# Reviewing antibody Fv variants against a DUF4826 family protein

The target is a DUF4826 family protein from Alphaproteobacteria, possibly a single domain of it.

Target sequence: MDEDEQKFELWCDHQRQGVVDYLGRQRLAHGEVGEWPAWDVYPHAALWAVESLKRPGFVGWWAISGDDVPNDYVTCGPQRHPREALRDIGNRWLAAAVALLDGRQPEGFTLALPDALPQADLAPLLSLRGGMLLSMADDDDMWREEP

Its site combined helices, strands and loops, with acidic side chains set among aromatic ones. The binder was an antibody Fv.

Starting design: VH: QVQLTESGPGLVAPSQSLSITCTVSGFSYTPQFDHWVRQPPGKGLEWLVVIGFFRRKYYNSALKSRLSISKDNSKSQVFLKMNSLQTDDTAMYYCARNDFKSYWGQGTTLTVSS VL: DIELTQSPATLSVTPGDSVSLSCRASQSADKNLHWYQQKSHESPRLLIKYTDTLESGIPSRFSGSGSGTDFTLSINSVETEDFGMYFCQQPSPGHSTFGGGTKLEIK

Predicted complex (target, then binder):
């Protein structure tokens, strides 16, 4: 087996378990988490399909994980596509950064951050990472299907 | 209901190439991860290859030099190609789709005979 | 290379017996192990995901347990439709490994 393929496989296994644990801490009632990321830019970020209990077999949510991003999740939008989810998460993080800079509590307490992160660093982190997600969502080359 | 159907040549001579098509019918609301698995007569299952939702392909390392996988989402088809066939490639070939559920085709038999 | 060793190779039982099928991994798989059933002339059928999660529509007499390198599929009170082959699988992204199988047959 290619060493790079082994590293990606181990990363996916660890990230998936991290998503499962995160969603459990959020107390989200969900079905399966996808066995494989629907989309990734290894090792920076990945998006995971999360099954709806109300509609078995359907994506209820998208979860984000990766070395460079905090865990979060969003409700599956009408396009049922990870590109849409990336935009939704990016926009939510930018909105949260604005709220924090205004001295307000951000809406949606689904974001998981390291406990040691100082509050003063949170808004800059969300602004930077949210902008990165939107930039990736807007890059058509990242979303072209393989020929 | 999601259904998978394999189609292939049935009988080929050694050293030739195999091309099999998996046709998927039914609507899927989830990202699709498509596999090829083979089973020699009276023997166990051997995984061959997976093609993921976007760009990811992984191959059984012992067979990687002889395998290729591709798909055409507009036709809901997944394609397997295997080169340099030998008699021990004789098997039932299955396509399978994993999402939140597991779907398998009925398989198509390949016989490699000189 | 991860290898899955299933034992016994064949298990002969009478309907109504309870049985356990073993799968041992050469390296830790944590809980990432699936079980399939394959009846004669049929495609494989997923029974259990992630060691112990029963698939929808699978009878409750099937159960799974284990972790790390040692895994067990249990069938409580075998029924006549349960005879056939059983395979364990480690379904890691990028590769997938099946065990050699256990044949469950009528005594």
């Amino acid at each position: 087996m290619d060493e790079d393929e082994q590293k990606f496989e181990l990363w996916c296994d660890h990230q998936r378990q991290g998503v499962v644990d995160y969603l459990g801490r959020q107390r989200l009632a969900h079905g399966e988490v996808g066995e494989w990321p629907a989309w990734d830019v290894y090792p920076h970020a990945a998006l995971w399909a999360v099954e709806s209990l109300k509609r078995p077999g359907f994506v209820g949510w998208w979860a984000i994980s990766g070395d460079d991003v905090p865990n979060d999740y969003v409700t599956c939008g009408p396009q049922r596509h990870p590109r849409e989810a990336l935009r939704d998460i990016g926009n939510r993080w930018l909105a949260a950064a604005v709220a924090l800079l205004d001295g307000r509590q951000p809406e949606g307490f689904t974001l998981a951050l390291p406990d040691a992160l100082p509050q003063a660093d949170l808004a800059p982190l969300l602004s930077l990472r949210g902008g990165m997600l939107l930039s990736m969502a807007d890059d058509d080359d990242m979303w072209r299907e393989e020929p | 209901q999601v259904q998978l159907t394999e189609s292939g040549p049935g009988l080929v001579a050694p050293s030739q190439s195999l091309s099999i098509t998996c046709t998927v019918s039914g609507f899927s609301y989830t990202p699709q991860f498509d596999h090829w698995v083979r089973q020699p007569p009276g023997k166990g299952l051997e995984w061959l290859v997976v093609i993921g939702f976007f760009r990811r392909k992984y191959y059984n390392s012992a067979l990687k030099s002889r395998l290729s996988i591709s798909k055409d989402n507009s036709k809901s088809q997944v394609f397997l190609k295997m080169n340099s066939l030998q008699t021990d490639d004789t098997a039932m070939y299955y396509c399978a789709r994993n999402d939140f559920k597991s779907y398998w085709g009925q398989g198509t038999t390949l016989t490699v005979s000189s | 290379d991860i290898e899955l060793t299933q034992s016994p190779a064949t298990l002969s039982v009478t309907p109504g017996d309870s049985v356990s099928l073993s799968c041992r991994a050469s390296q830790s798989a944590d809980k990432n192990l699936h079980w399939y059933q394959q009846k004669s002339h049929e495609s494989p059928r997923l029974l259990i995901k992630y060691t112990d999660t029963l698939e929808s529509g699978i009878p409750s007499r099937f159960s799974g347990s284990g972790s790390g390198t040692d895994f067990t599929l249990s069938i409580n009170s075998v029924e006549t439709e349960d005879f056939g082959m059983y395979f364990c699988q480690q379904p890691s992204p990028g590769h997938s490994t099946f065990g050699g199988g256990t044949k469950l047959e009528i005594k």

All complexes were modeled, so both structures and binding outcomes are predictions rather than measurements. Numbering runs sequentially along each chain. Binder residues carry VH or VL, and unprefixed residues are the target's. Each variant was made from the template, the best design at that point.

## 1. VH F33L, VH K57N and VH F100R

VH F33 in CDR-H1 packed on W36, and VH K57 in CDR-H2 had no steady contact. VH F100 in CDR-H3 lay against E32, A49, V50, E51 and G57 through V59. These mutations were predicted to be very harmful to binding and were dropped. No reliable pose emerged. Putting a charge against a partly nonpolar patch while removing a ring from W36 may have been too disruptive.

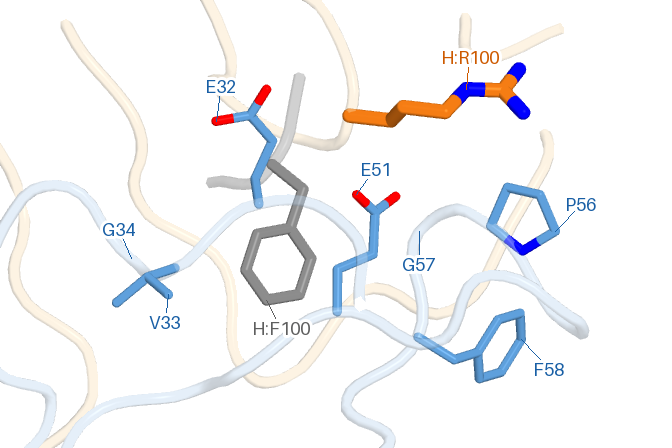
VH F100R near E32, E51 and F58, with the old side chain gray, the new one orange and target residues blue. These views use one predicted model apiece and draw its polar contacts as dashes; the text goes by what most predictions agree on, which may be fewer bonds.

## 2. VH F33Y, VH Y58F and VL P93L

VH F33 touched W36, VH Y58 in CDR-H2 touched E5 and F8, and VL P93 in CDR-L3 touched E9 and W36. The variant was a stronger predicted binder and became the template. VH Y33 added a hydrogen bond to the P37 backbone, while VH F58 kept the old packing. VL L93 also reached F8 and made a backbone hydrogen bond to E9, which proline, lacking an amide hydrogen, cannot donate. Either gain could have helped.

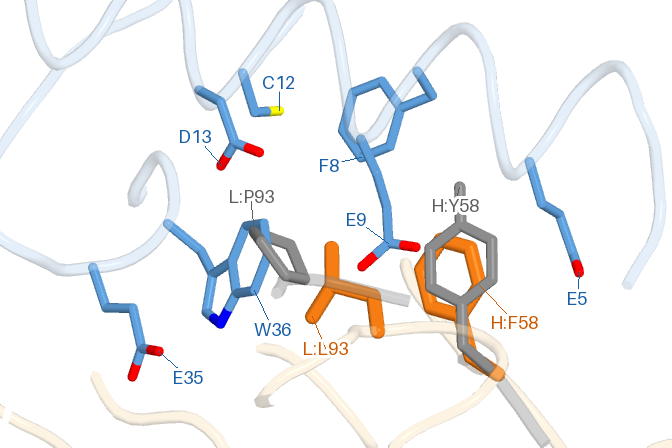
VL P93L and VH Y58F beside E5, F8, E9 and W36.

## 3. VH S28I and VH F100L

VH S28 in CDR-H1 had no steady contact, while VH F100 covered the patch around A49 and V59. With both mutations in place, the binder was predicted to outbind the template, and replaced it. VH I28 made no steady contact either. VH L100 kept E32, A49, E51 and V59, and VH K101 gained a salt bridge to E51. The smaller leucine may have let that pair form, though its effect was not isolated.

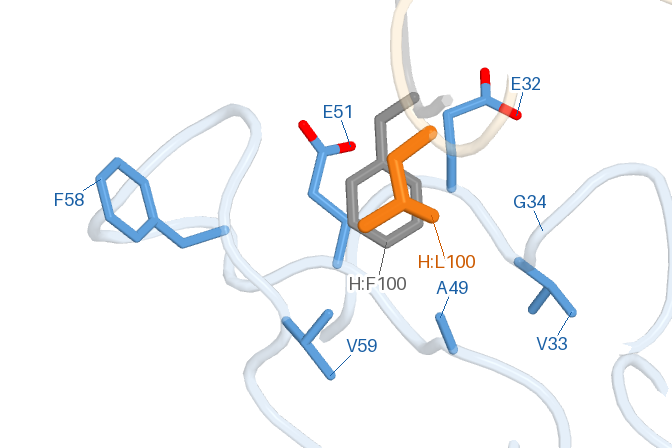
VH F100L among E32, A49, E51 and V59.

## 4. VH F27Y and VH R56F

VH F27 in CDR-H1 had no steady contact. VH R56 in CDR-H2 packed on F8 and formed a salt bridge with D40. The predicted verdict was strongly destabilizing for binding, so the template stayed. VH Y27 found no partner, and VH F56 kept only F8. Losing the D40 bridge was the likeliest cause, although VL hydrogen bonds to E35 and E9 also disappeared.

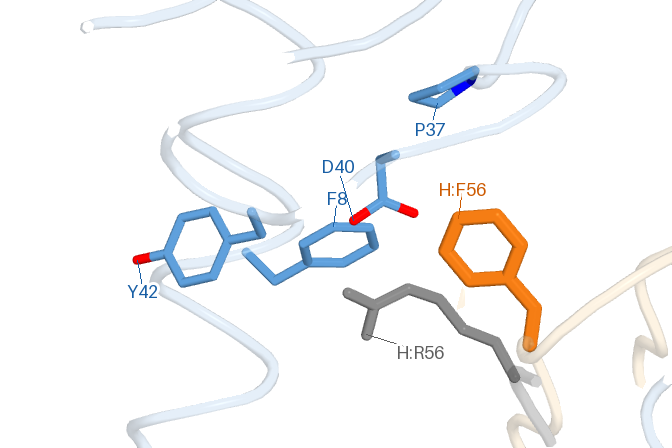
VH R56F beside F8 and D40.

## 5. VH F58E, VH L100I and VL L93F

VH F58 packed on E5 and F8, and VH L100 on E32, A49, E51 and V59. VL L93 touched F8, E9 and W36. For predicted binding, this set was very harmful, and it was discarded. VH E58 lost F8 and placed a negative charge near E5, a plausible source of repulsion. VH I100 lost A49 and V59, whereas VL F93 preserved the leucine's contacts.

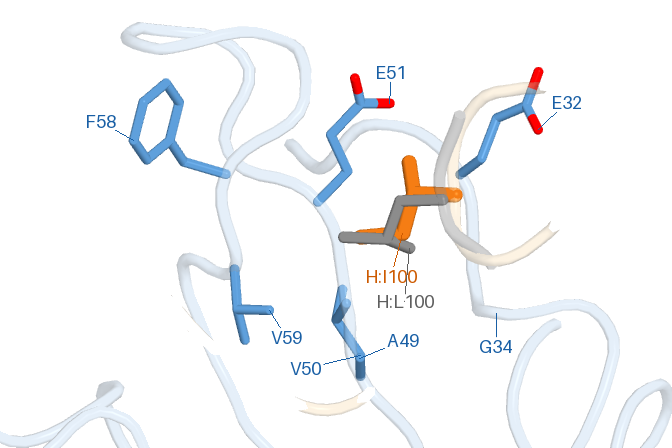
VH L100I near E32, A49, E51 and V59.

## 6. VH Y29D, VH T30G and VH D99N

In CDR-H1, VH Y29 packed on V59 and VH T30 grazed R80 and H81. VH D99 in CDR-H3 only brushed G34 through W36 and A49. The variant was modeled as a stronger binder and became the template.

VH D29 packed on F58 and V59, hydrogen-bonded to the V59 backbone and formed a salt bridge with R80. VH G30 made little contact. VH N99 packed on G34 and hydrogen-bonded to the backbone of E35 and W36, while VH N98 bonded to E35. Adding an acid beside R80 and removing one beside E35 probably both suited the local charge.

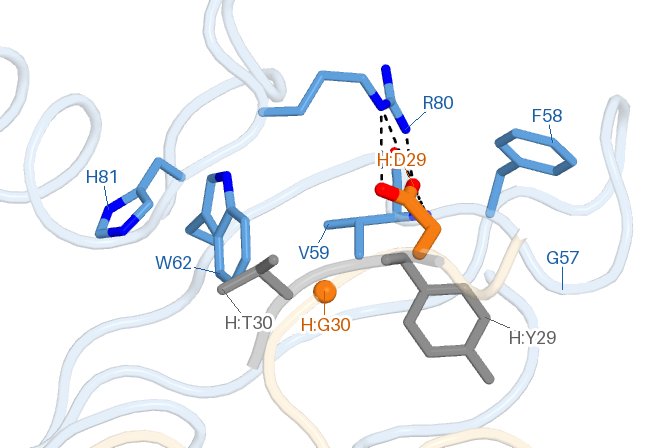
VH Y29D and VH T30G near F58, V59, W62 and R80.

## 7. VH Y33F, VH F58V and VL Y50F

VH Y33 packed on W36 and bonded to the P37 backbone. VH F58 touched E5 and F8, and VL Y50 in CDR-L2 touched R16. With these mutations, the binder appeared in the models to underperform the template, which was kept. VH F33 packed on W36 and P37 without the hydrogen bond, and VH V58 no longer reached F8. Either loss could explain the decline. VL F50 kept R16 and added E35.

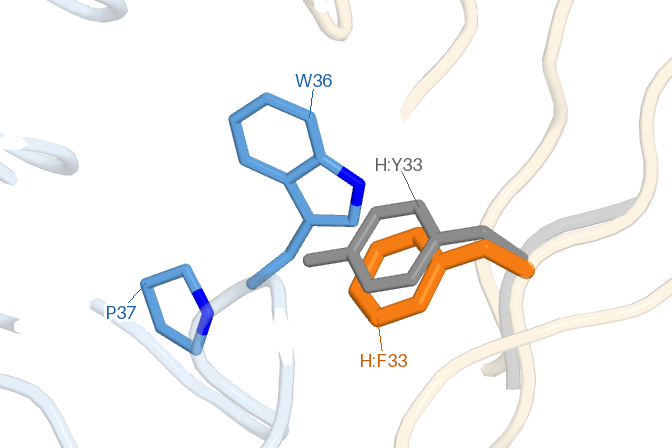
VH Y33F beside W36 and P37.

## 8. VH F58M and VH L100F

VH F58 rested on E5 and F8, and VH L100 on E32, A49, E51 and V59. The pair was predicted to destabilize binding and was not retained. Yet VH M58 added E9, and VH F100 added V50, G57 and F58, although VH D29 lost its packing on V59. The contacts did not clearly explain the result, and broader packing was no guarantee of improvement.

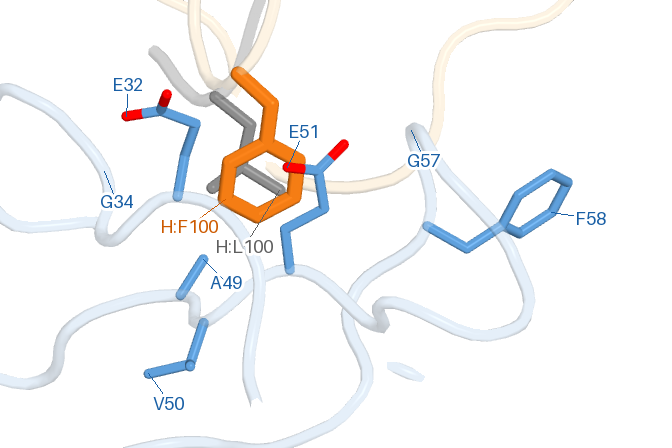
VH L100F among E32, A49, V50, E51 and F58.

## 9. VH K57V, VH K101H and VL G94N

VH K57 now packed on P147. VH K101 bridged to E51 and touched G57, and the VL G94 backbone bonded to E9. The mutations were inconsequential for predicted binding, leaving the template unchanged. VH V57 kept P147, VH H101 hydrogen-bonded to E51, and VL N94 kept the E9 bond while adding E5. Each main partner stayed engaged, which probably explains the tolerance.

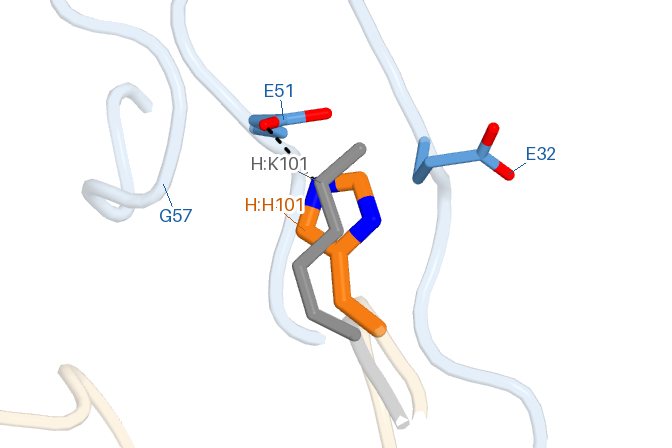
VH K101H near E32, E51 and G57.

## 10. VH R56K, VH L100K and VL H34K

VH R56 engaged F8 and D40, VH L100 occupied the A49 and V59 patch, and VL H34 in CDR-L1 hydrogen-bonded to E35. This variant was a much weaker predicted binder and was set aside. VH K56 kept both partners, and VL K34 formed a salt bridge with E35. However, VH K100 lost A49 and V59, and VH K101 lost its E51 bridge. Despite the nearby acids, VH position 100 seemed poorly suited to a positive charge.

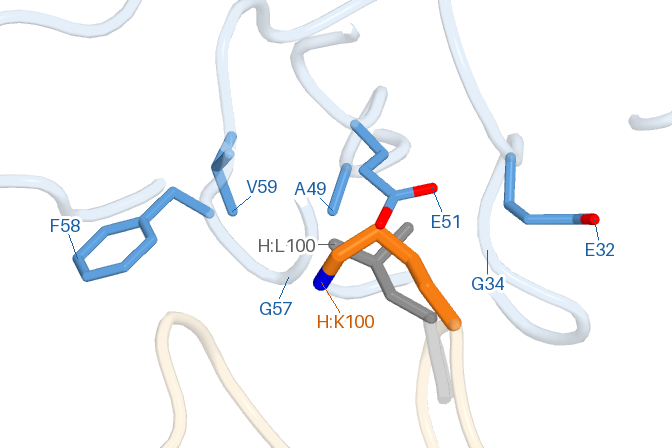
VH L100K near E32, A49, E51 and G57.

## 11. VH R55K, VH L100P and VL Y50R

VH R55 in CDR-H2 lay along R144 through P147, VH L100 filled its usual patch, and VL Y50 packed on R16. So mutated, the binder was expected to fall far short of the template, which stayed. VH K55 kept only E146 and VH P100 only E51, while VL R50 set a like charge beside R16. VH N99 also lost its backbone-to-backbone bond with E35, suggesting that proline distorted CDR-H3.

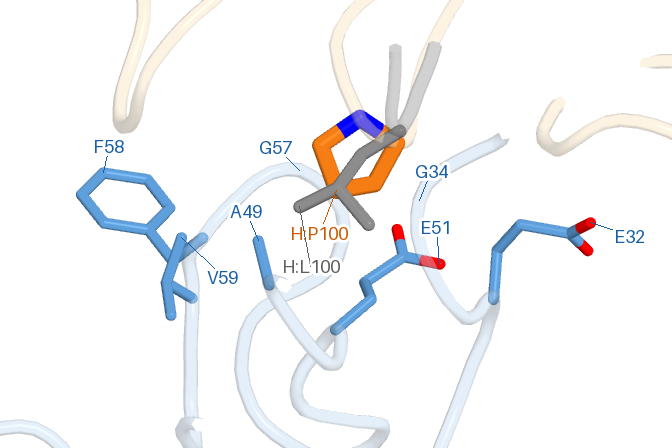
VH L100P near E32, A49, E51 and V59.

## 12. VH F27Y, VH F53Y and VL N32T

VH F27 now packed on F58, VH F53 in CDR-H2 packed on E145, and VL N32 in CDR-L1 grazed D13. The predicted verdict was neutral, and the template stood. VH Y27 kept F58, VL T32 had no steady contact, and VH Y53 added a hydrogen bond to E145. That bond may merely have replaced one to water. The tolerance of VH F27Y here pointed further to VH R56F as the problem in variant 4.

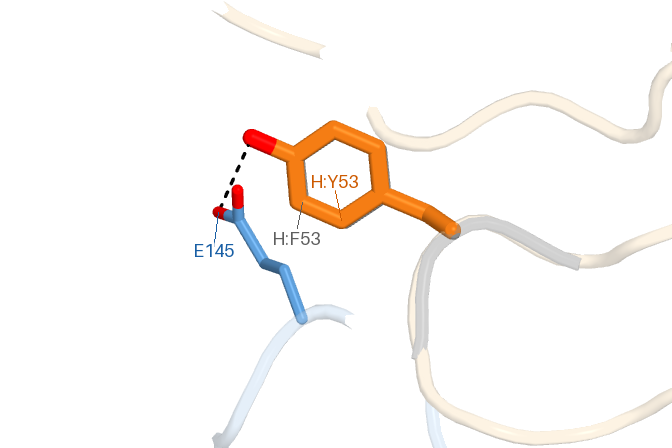
VH F53Y beside E145.

## 13. VH K57R, VH F58T and VL G94R

VH K57 touched P147, VH F58 packed on E5 and F8, and VL G94 bonded to E9 through its backbone. The set was harmful to predicted binding and was dropped. VH R57 gained a salt bridge with E146, and VL R94 packed on E5 and E9. But VH T58 barely reached E5, and both it and VL L93 lost F8. Uncovering that ring probably outweighed the gains.

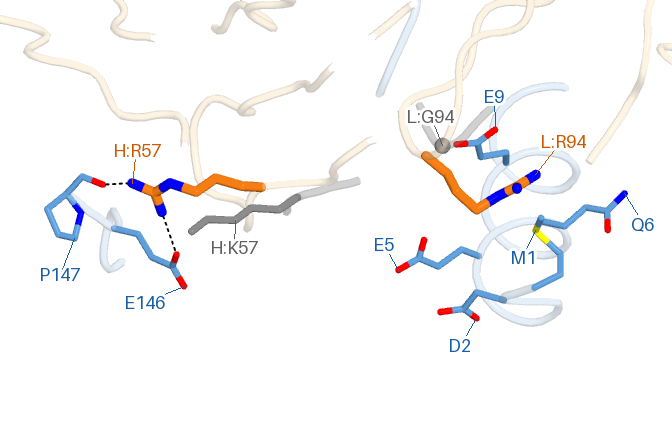
VL G94R and VH K57R with E5, E9, E146 and P147.

## 14. VH L100I and VL T53N

VH L100 touched E32, A49, E51 and V59, while VL T53 in CDR-L2 skimmed E32. The variant was predicted to bind about as well as the template, which was kept. VH I100 retained all but V59, and VL N53 had no steady contact. Isoleucine thus seemed acceptable, making VH F58E the stronger suspect in variant 5.

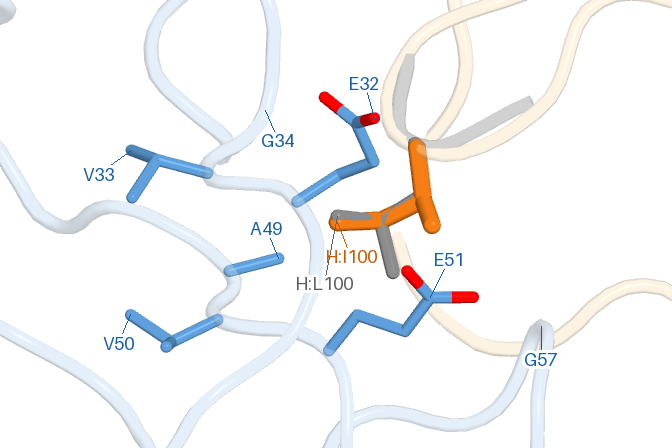
VH L100I among E32, A49 and E51.

## 15. VL Y50K and VL G94S

VL Y50 packed on R16, and the VL G94 backbone bonded to E9. With both replaced, the modeled binder appeared to match the template, and neither mutation was carried forward. VL K50 barely reached R16, while VL S94 packed on E5 and added a side-chain hydrogen bond to E9. Either the R16 packing mattered little or the gains offset its loss.

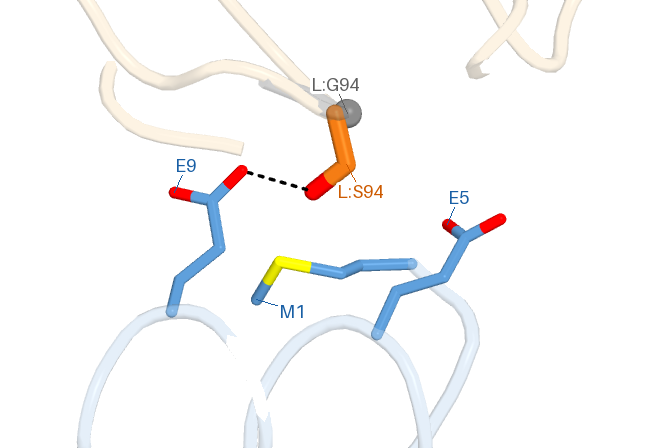
VL G94S near M1, E5 and E9.

## 16. VH R56K, VH N99R and VH L100F

VH R56 engaged F8 and D40, VH N99 held the backbone of E35 and W36, and VH L100 sat against A49 and V59. The combination was predicted to destabilize binding severely and was discarded. VH K56 kept D40 but lost F8, and VH F100 spread over more of the patch. VH R99 bonded to the G57 backbone instead, and losing the asparagine's hydrogen bonds was probably a major cost.

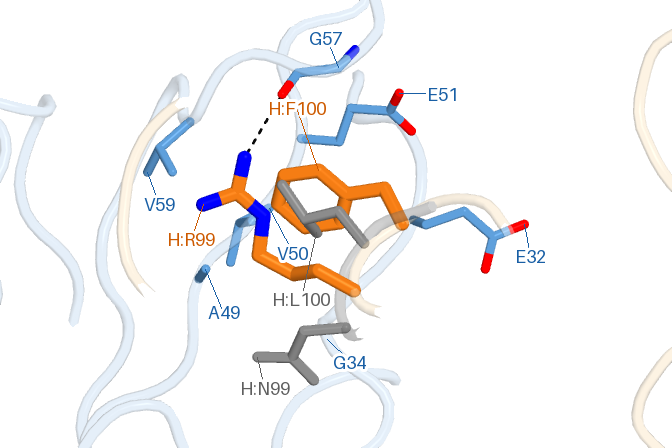
VH L100F and VH N99R near E32, G34, E51 and G57.

## What the target wants from a binder

The best design was variant 6, predicted to bind far better than the start, with a confidently modeled interface. It carried VH S28I, Y29D, T30G, F33Y, Y58F, D99N and F100L, plus VL P93L.

Final design: VH: QVQLTESGPGLVAPSQSLSITCTVSGFIDGPQYDHWVRQPPGKGLEWLVVIGFFRRKFYNSALKSRLSISKDNSKSQVFLKMNSLQTDDTAMYYCARNNLKSYWGQGTTLTVSS VL: DIELTQSPATLSVTPGDSVSLSCRASQSADKNLHWYQQKSHESPRLLIKYTDTLESGIPSRFSGSGSGTDFTLSINSVETEDFGMYFCQQPSLGHSTFGGGTKLEIK

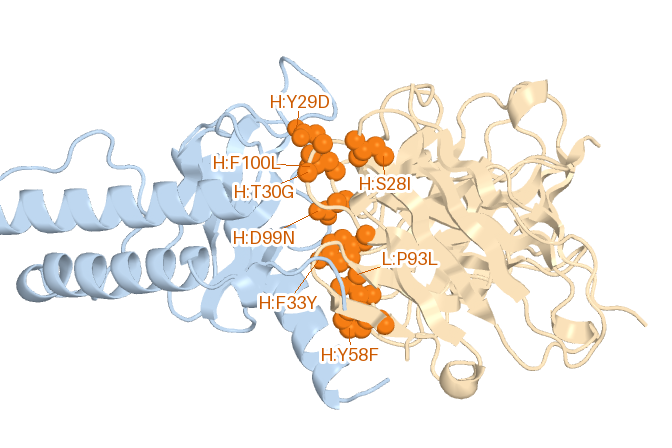
The whole final complex, with the target pale blue, the binder pale orange and side chains that differ from the start as orange spheres.

Mutations always came in groups, so preferences at single positions are inferences. The predictions favored covering F8 and W36 with an aromatic ring at VH 58, tyrosine at VH 33 and leucine at VL 93. They favored a medium aliphatic side chain, leucine or isoleucine, at VH 100 against A49. The favored polar anchors were VH D29 for R80, VH R56 for D40, VH N99 for the E35 and W36 backbone, and lysine or histidine at VH 101 for E51. VH P31 and VH F54 packed around A38 and P82 but were never varied.

VH 27, 53 and 57 and VL 50 and 94 tolerated some substitutions without predicted gain. The models argued against a nonaromatic residue at VH 58, a positive charge or proline at VH 100, arginine at VH 99 and losing the D40 salt bridge. Although the site was acidic, no variant that introduced a lysine or arginine improved predicted binding.